The surface that the binder covered on this bacterial DUF3168 domain-containing protein was almost entirely helical. One stretch presented basic side chains, a leucine, a glutamate and histidines, while another contributed a methionine, small residues and a glutamate before giving way to a loop with a proline. The binder was an antibody Fv, numbered here sequentially along each chain. All structures were predictions, and every effect on binding was computed from their interfaces rather than measured.

Target sequence: MNPKLAKWETRLHKLVREIDHHLENRYGDVWPLHPSRPKRGAAANPQYDGLFRVTAAFSAGYGSHLGPGYIVQIEIVTLSKVPADIREKIEQEAVDMLRAGLPEAFPGRELSVERDGPVFKIFGDLSID

Starting design: VH: QVQLQESGPGLVKPSQTLSLTCSFSGFSISKVFVMVGWIRQPSGKGLEWLAHINGEGNTYYNPSLKSRLTISKDTSKNQVSLKITSVTAADTAVYFCAHGNILTRNFSYWGQGTLVTVSS VL: DIQMTQSTSSLSASVGDRVTITCRASQSITDDLNWYQQKPGKAVKLLIYYADVLASGVPSRFSGSGSGTDYTLTISSLQQEDFATYFCQQGDSLPFTFGQGTKLEIK

At the start, heavy Val32, Phe33 and Leu103 covered a nonpolar patch formed by target Leu15, Met97, Ala100 and Gly101. Light Asp31, Asp32 and Asp52 faced the basic target residues Lys7, Arg11 and Lys14. Each variant was made from the best design up to that point, called the template, and was compared with it.

The first variant combined heavy p.Asn58Leu and p.Thr104Pro. Asn58, in CDR-H2, had only grazed target Asn25, and Thr104, in CDR-H3, had made similarly faint contact with target Glu104. The predicted effect was negative. The complex could not be modelled reliably, so the new contacts were unknown. Proline restricts the backbone and may have distorted the loop, but the two substitutions were not separated.

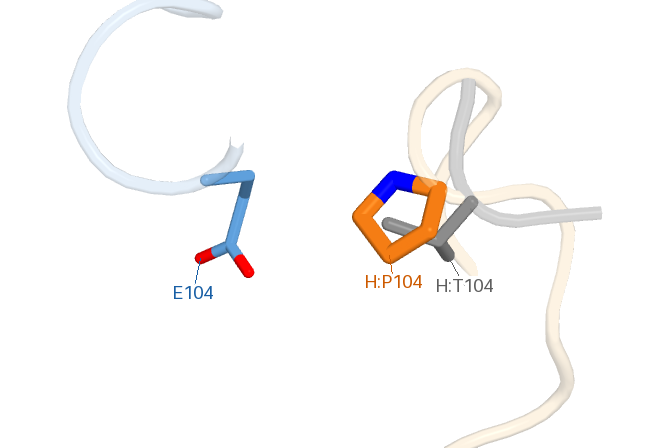
Heavy p.Thr104Pro beside target Glu104, with the old side chain in gray, the new one in orange and the target in blue. Dashes in these pictures mark polar contacts in a single prediction; the description keeps to bonds found in a majority of the models.

Light p.Asp31His and p.Tyr49Val came next. Asp31, in CDR-L1, had rested against target Lys7 and formed a salt bridge with Arg11, while framework Tyr49 had brushed target Glu104 and Pro107. Predicted affinity was lower, and the template stayed as it was. Again no trustworthy arrangement of the complex emerged. Removing an acid from a basic surface was a plausible cost, as was shrinking the aromatic side chain.

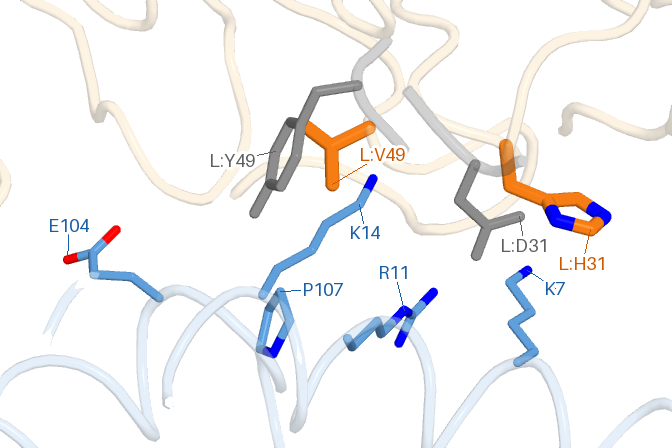
Light p.Asp31His and p.Tyr49Val with target Lys7, Arg11, Lys14, Glu104 and Pro107.

Light p.Tyr50Phe removed the hydroxyl from a CDR-L2 ring that lay against target Arg11 and Ala105. The predicted effect was positive, and this variant became the template. Phe50 kept those contacts and also reached target Lys14, while light Tyr49 gained a hydrogen bond to the backbone of target Glu104. The neighbouring rings may have settled more favorably in this particular setting, although the contacts did not show that the hydroxyl itself was harmful.

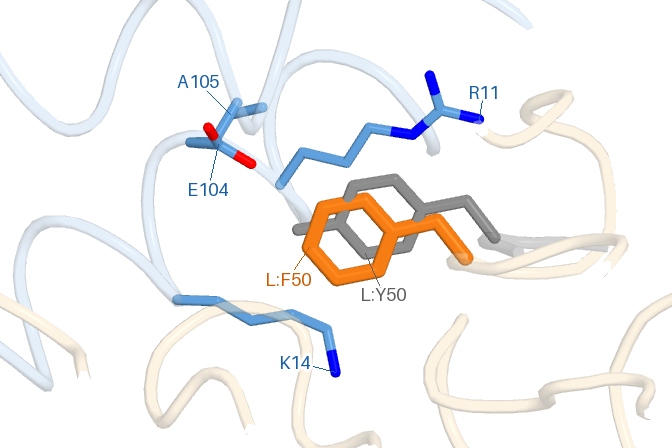
Light p.Tyr50Phe among target Arg11, Lys14, Glu104 and Ala105.

In CDR-H3, heavy p.Asn101Arg replaced a hydrogen-bond partner of target Glu104. Predicted affinity came out lower. Arg101 packed against that glutamate and formed a salt bridge with it, and heavy Leu103 reached target Glu18. However, light Tyr49 lost its new hydrogen bond, and light Asp32 no longer packed against target Lys14. Fitting in the long side chain probably cost more than the charge pair returned.

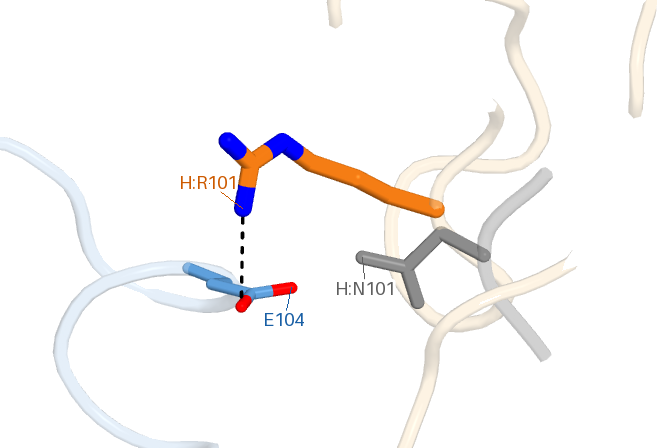
Heavy p.Asn101Arg next to target Glu104.

Heavy p.Arg105Ser shortened a CDR-H3 residue that had formed a salt bridge with target Glu18. Predicted affinity was higher, so the serine was carried forward. It hydrogen-bonded to target Lys14, and new contacts joined heavy Phe33 to target Glu18, heavy Glu56 to target Asn25 and light Thr30 to target Lys7. The light chain gave up the Tyr49 hydrogen bond, the packing of Asp32 and the salt bridge from Asp52 to target Lys7. A small neutral residue may have suited the space near target Lys14 better than a bulky cation.

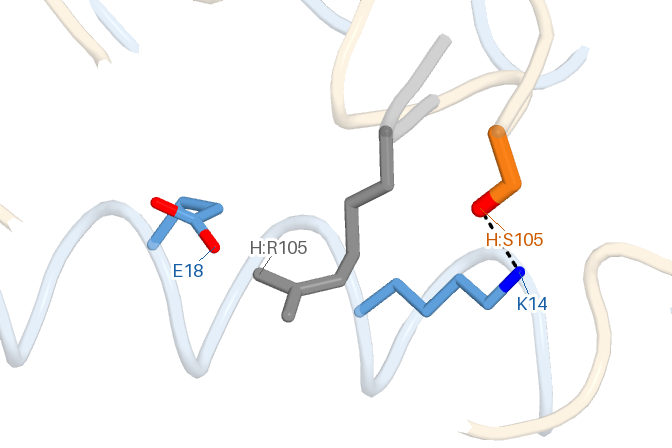
Heavy p.Arg105Ser with target Lys14 and Glu18.

Heavy p.Gly55Tyr put a ring at a CDR-H2 position that had made no lasting contact with the target. The substitution had a positive predicted effect and entered the template. Tyr55 hydrogen-bonded to target Glu18, and heavy Leu103 gained a backbone hydrogen bond to target Lys14. Giving the glutamate a donor apparently outweighed several costs: heavy Glu56 now sat near that like charge, heavy Asn101 traded its hydrogen bond to target Glu104 for packing, and light Thr30 left target Lys7.

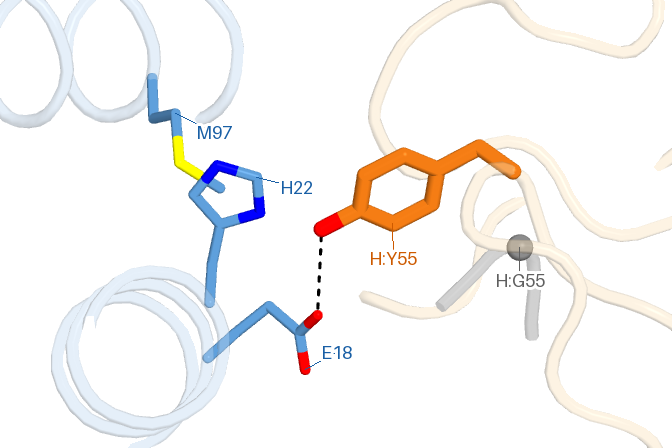
Heavy p.Gly55Tyr with target Glu18, His22 and Met97.

Light p.Phe50Gly removed the ring that by then touched target Arg11, Ala105 and Pro107. This variant had lower predicted affinity. Gly50 made a backbone hydrogen bond to target Lys7, but the ring's packing was gone, and light Tyr49 also lost contact with target Pro107. The position seemed to need a broad side chain to cover the target and perhaps to support its neighbour.

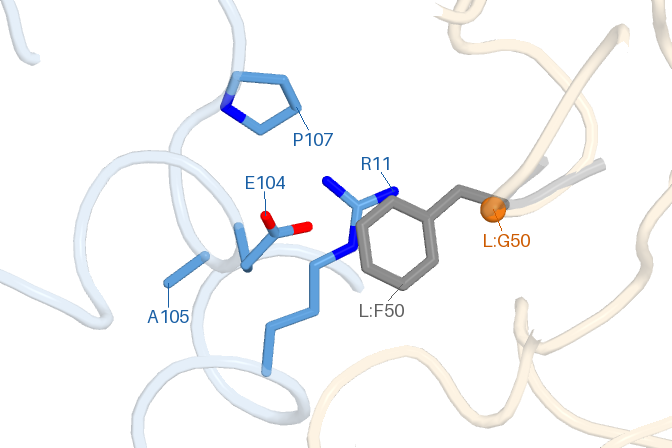
Light p.Phe50Gly with target Arg11, Glu104, Ala105 and Pro107.

Heavy p.Asn101His and p.Ile102Arg changed adjacent CDR-H3 residues. Asn101 had leaned on target Glu104, while Ile102 had packed against target Glu18 and made a backbone hydrogen bond to Lys14. Together their predicted effect was negative. His101 retained the packing, and Arg102 formed a salt bridge with target Glu18 but lacked the backbone bond. Light Asp52 gained a salt bridge with target Arg11, and light Phe50 lost target Pro107. A shift in the loop may have offset the new charge pairs, though neither substitution could be singled out.

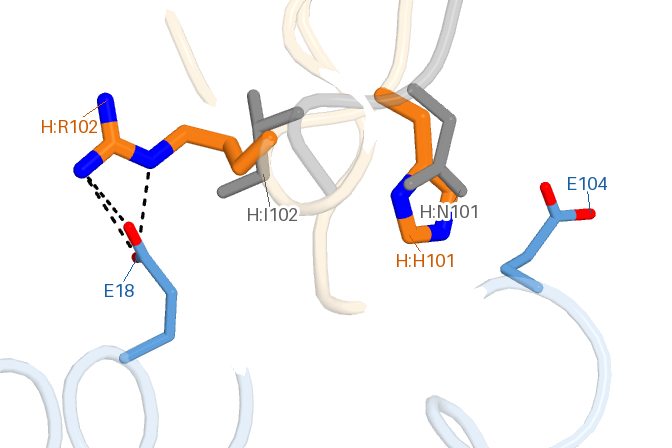
Heavy p.Asn101His and p.Ile102Arg with target Glu18 and Glu104.

Heavy p.Glu56Val replaced a CDR-H2 acid that sat close to the like charge of target Glu18 while packing against and hydrogen-bonding to target His22. The result was lower predicted affinity. Val56 made only glancing contact with target His22 and Asn25. The hold on the histidine was probably worth more than relief from the repulsion.

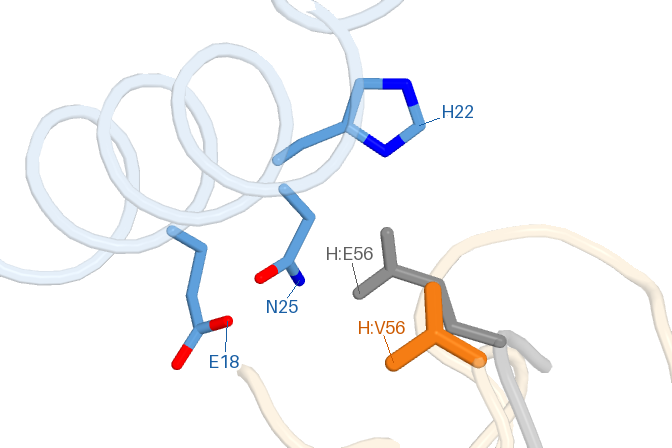
Heavy p.Glu56Val with target Glu18, His22 and Asn25.

Heavy p.Thr104Arg lengthened a side chain that had scarcely reached target Glu104. Predicted affinity was essentially unchanged, and the template kept threonine. Arg104 packed against the glutamate, formed a salt bridge with it and hydrogen-bonded to its backbone, while heavy Asn101 regained a hydrogen bond to the same residue. The cost of desolvating and ordering an arginine may have cancelled these gains.

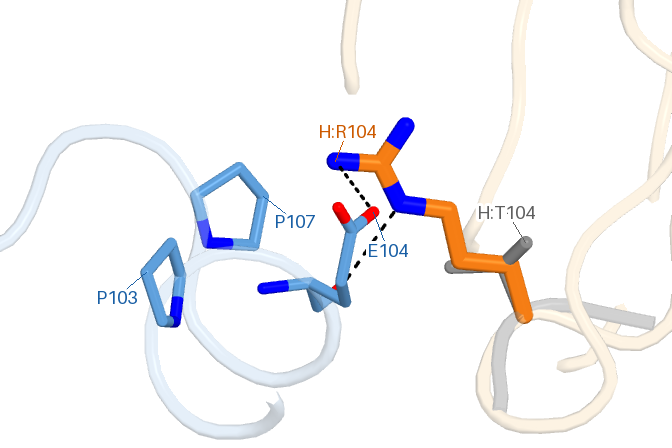
Heavy p.Thr104Arg with target Pro103, Glu104 and Pro107.

Heavy p.Leu103Met altered the CDR-H3 residue that sat on target Leu15 and Gly101 and made a backbone hydrogen bond to Lys14. The predicted effect proved negative. Met103 touched target Lys14, Leu15 and Glu104, but lost both the contact with Gly101 and the backbone bond. Branched leucine likely fitted the space over the glycine better than a flexible, unbranched chain did.

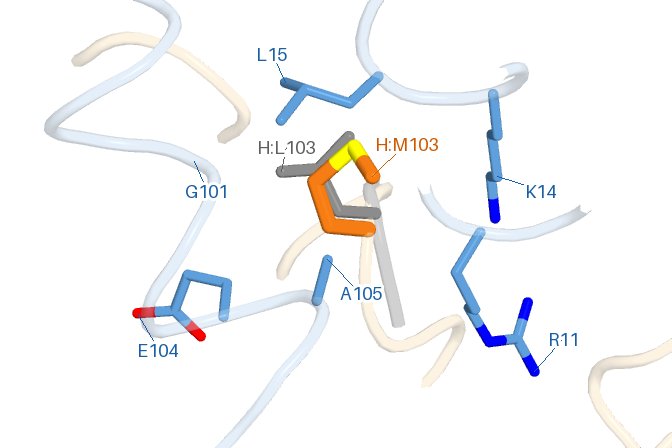
Heavy p.Leu103Met among target Arg11, Lys14, Leu15, Gly101, Glu104 and Ala105.

Another variant paired heavy p.Thr104Ala with light p.Phe50Tyr. The threonine had been at the margin of target Glu104, and the phenylalanine had covered target Arg11, Ala105 and Pro107. The predicted effect was neutral, and neither substitution was kept. Ala104 had no stable contact, whereas Tyr50 preserved the ring's packing and hydrogen-bonded to the backbone of target Glu104. Either both changes mattered little or they offset each other.

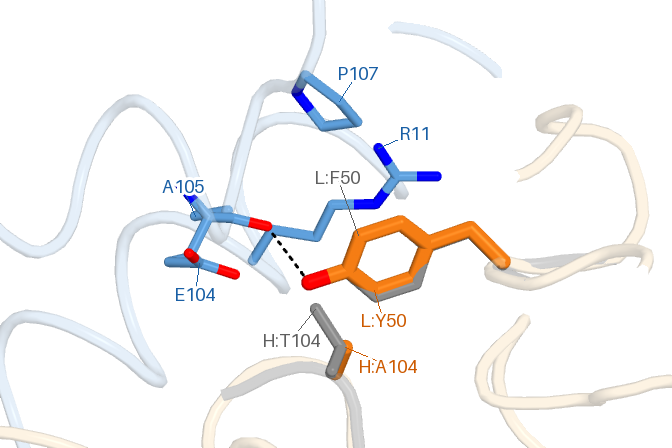
Light p.Phe50Tyr and heavy p.Thr104Ala with target Arg11, Glu104, Ala105 and Pro107.

Heavy p.Tyr55Pro and light p.Tyr49Met replaced two tyrosines, the first hydrogen-bonded to target Glu18 and the second resting on target Pro107. Predicted affinity was far lower. Met49 still touched that proline, but Pro55 had no steady partner. Although heavy Glu56 moved away from target Glu18, heavy Leu103 lost its backbone bond to target Lys14, and light Asp31 lost its salt bridge with target Arg11. These scattered losses suggested that the binder had shifted, possibly because proline reshaped CDR-H2, but a contribution from the methionine could not be excluded.

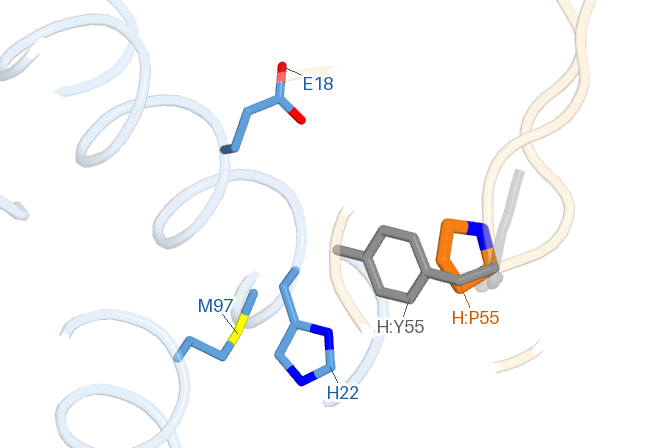
Heavy p.Tyr55Pro with target Glu18, His22 and Met97.

Heavy p.Asn54Gln added a methylene to a CDR-H2 residue with no persistent target contact. Predicted affinity stayed about the same, as did the template's asparagine. Gln54 did not engage the target either, which probably explained why this conservative substitution made so little difference.

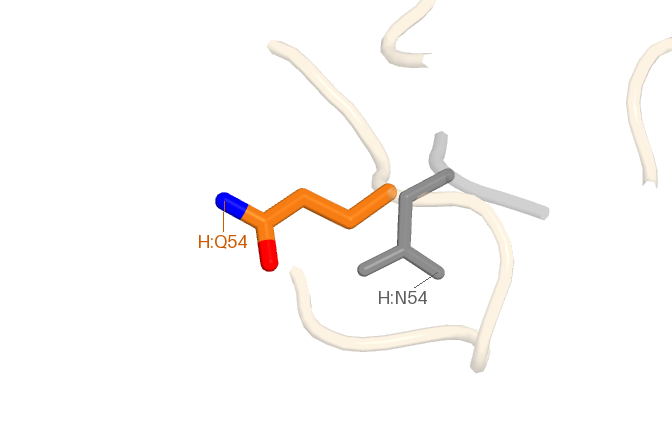
Heavy p.Asn54Gln, with no target residue near enough to be drawn.

Heavy p.Ile102Glu introduced an acid where isoleucine had lain against target Glu18 and made a backbone hydrogen bond to Lys14. Here the predicted effect was negative. Glu102 placed its charge near target Glu18, from which heavy Phe33, Tyr55 and Glu56 all parted. New contacts from heavy Asn101 and light Tyr49 to target Glu104, and from heavy Leu103 to target Lys14, did not compensate. Repulsion between the acids most likely disrupted this part of the interface.

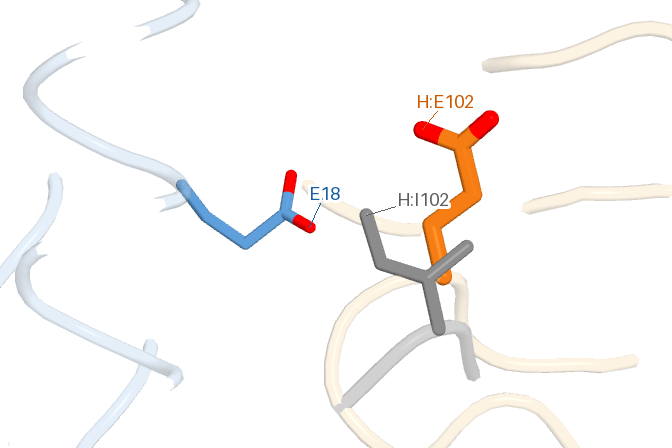
Heavy p.Ile102Glu beside target Glu18.

Light p.Phe50Tyr was then made alone, restoring the hydroxyl to the ring on target Arg11, Ala105 and Pro107. There was no appreciable change in predicted affinity, so phenylalanine remained. Tyr50 packed against target Arg11 and exchanged the other contacts for a hydrogen bond to the backbone of target Glu104. The earlier advantage of phenylalanine thus seemed to depend on the surrounding residues.

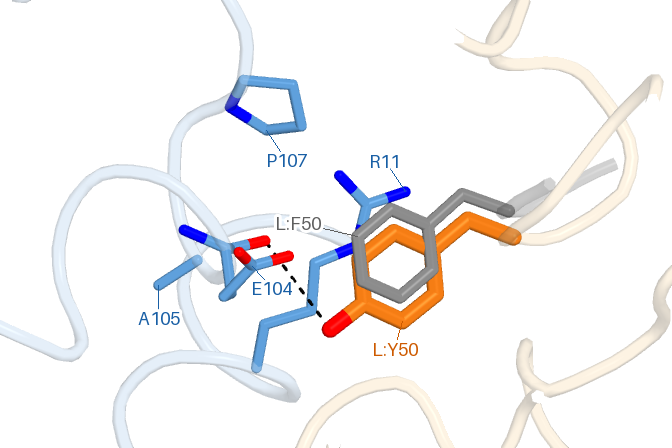
Light p.Phe50Tyr with target Arg11, Glu104, Ala105 and Pro107.

Heavy p.Asn58Glu was combined with light p.Asp32Glu. Asn58 had no regular partner in this template, and Asp32, in CDR-L1, formed a salt bridge with target Lys14. Predicted affinity was higher, and both substitutions were kept. Glu58 packed against and hydrogen-bonded to target His21, while Glu32 maintained the salt bridge. The added histidine contact offered the most visible explanation, but neither substitution was tested alone.

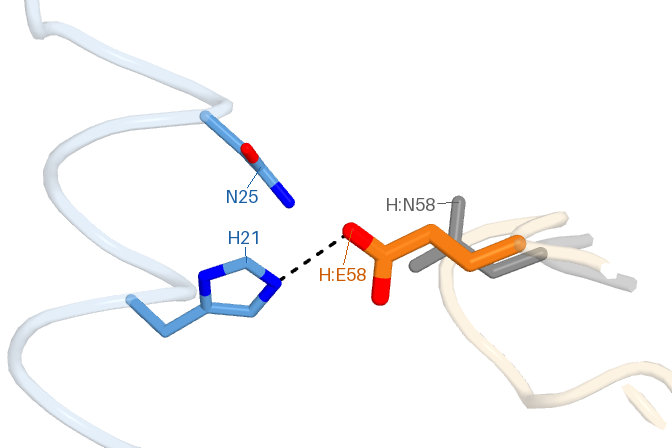
Heavy p.Asn58Glu with target His21 and Asn25.

That variant was the best overall, with far higher predicted affinity than the start and a confidently modelled interface. It carried heavy p.Gly55Tyr, p.Asn58Glu and p.Arg105Ser together with light p.Asp32Glu and p.Tyr50Phe.

Final design: VH: QVQLQESGPGLVKPSQTLSLTCSFSGFSISKVFVMVGWIRQPSGKGLEWLAHINYEGETYYNPSLKSRLTISKDTSKNQVSLKITSVTAADTAVYFCAHGNILTSNFSYWGQGTLVTVSS VL: DIQMTQSTSSLSASVGDRVTITCRASQSITDELNWYQQKPGKAVKLLIYFADVLASGVPSRFSGSGSGTDYTLTISSLQQEDFATYFCQQGDSLPFTFGQGTKLEIK

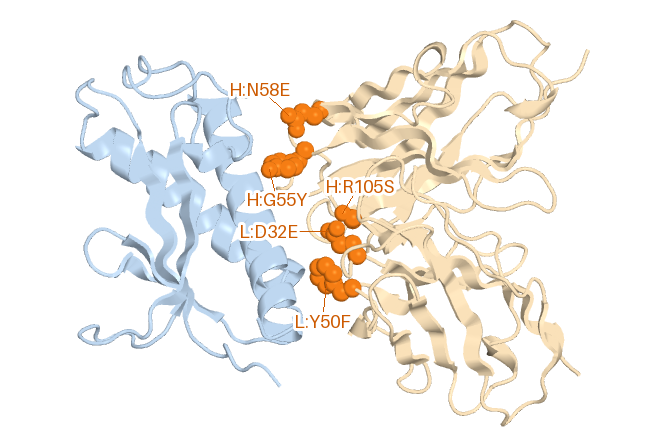
The whole final complex, with the target in pale blue, the binder in pale orange and the side chains that differ from the start as orange spheres.

Taken together, the predictions favored a hydrophobic centre with polar partners around it. Heavy Val32, Phe33 and Leu103 covered the patch around target Leu15, Met97 and Gly101, with leucine preferred to methionine. Target Glu18 was best served by neutral neighbours, namely a hydrogen-bonding tyrosine at heavy 55 and a nonpolar isoleucine at heavy 102. Glutamates at heavy 56 and 58 reached target His22 and His21. Target Lys14 was held by the CDR-H3 backbone, a small polar residue at heavy 105 and an acid at light 32. Target Arg11 was met by an acid at light 31 and an aromatic ring at light 50, where phenylalanine and tyrosine eventually served about equally.

The predictions disfavored removing that ring, shortening heavy Glu56 to valine, placing an acid at heavy 102, or having arginine at heavy 101 or 105. Both variants that put proline into a heavy-chain loop also lost ground, although each carried a second substitution. Heavy 54 tolerated glutamine and heavy 104 tolerated arginine, without benefit. An added salt bridge did not by itself raise predicted affinity on this surface, where the fit of a side chain among its neighbours appeared to count for more.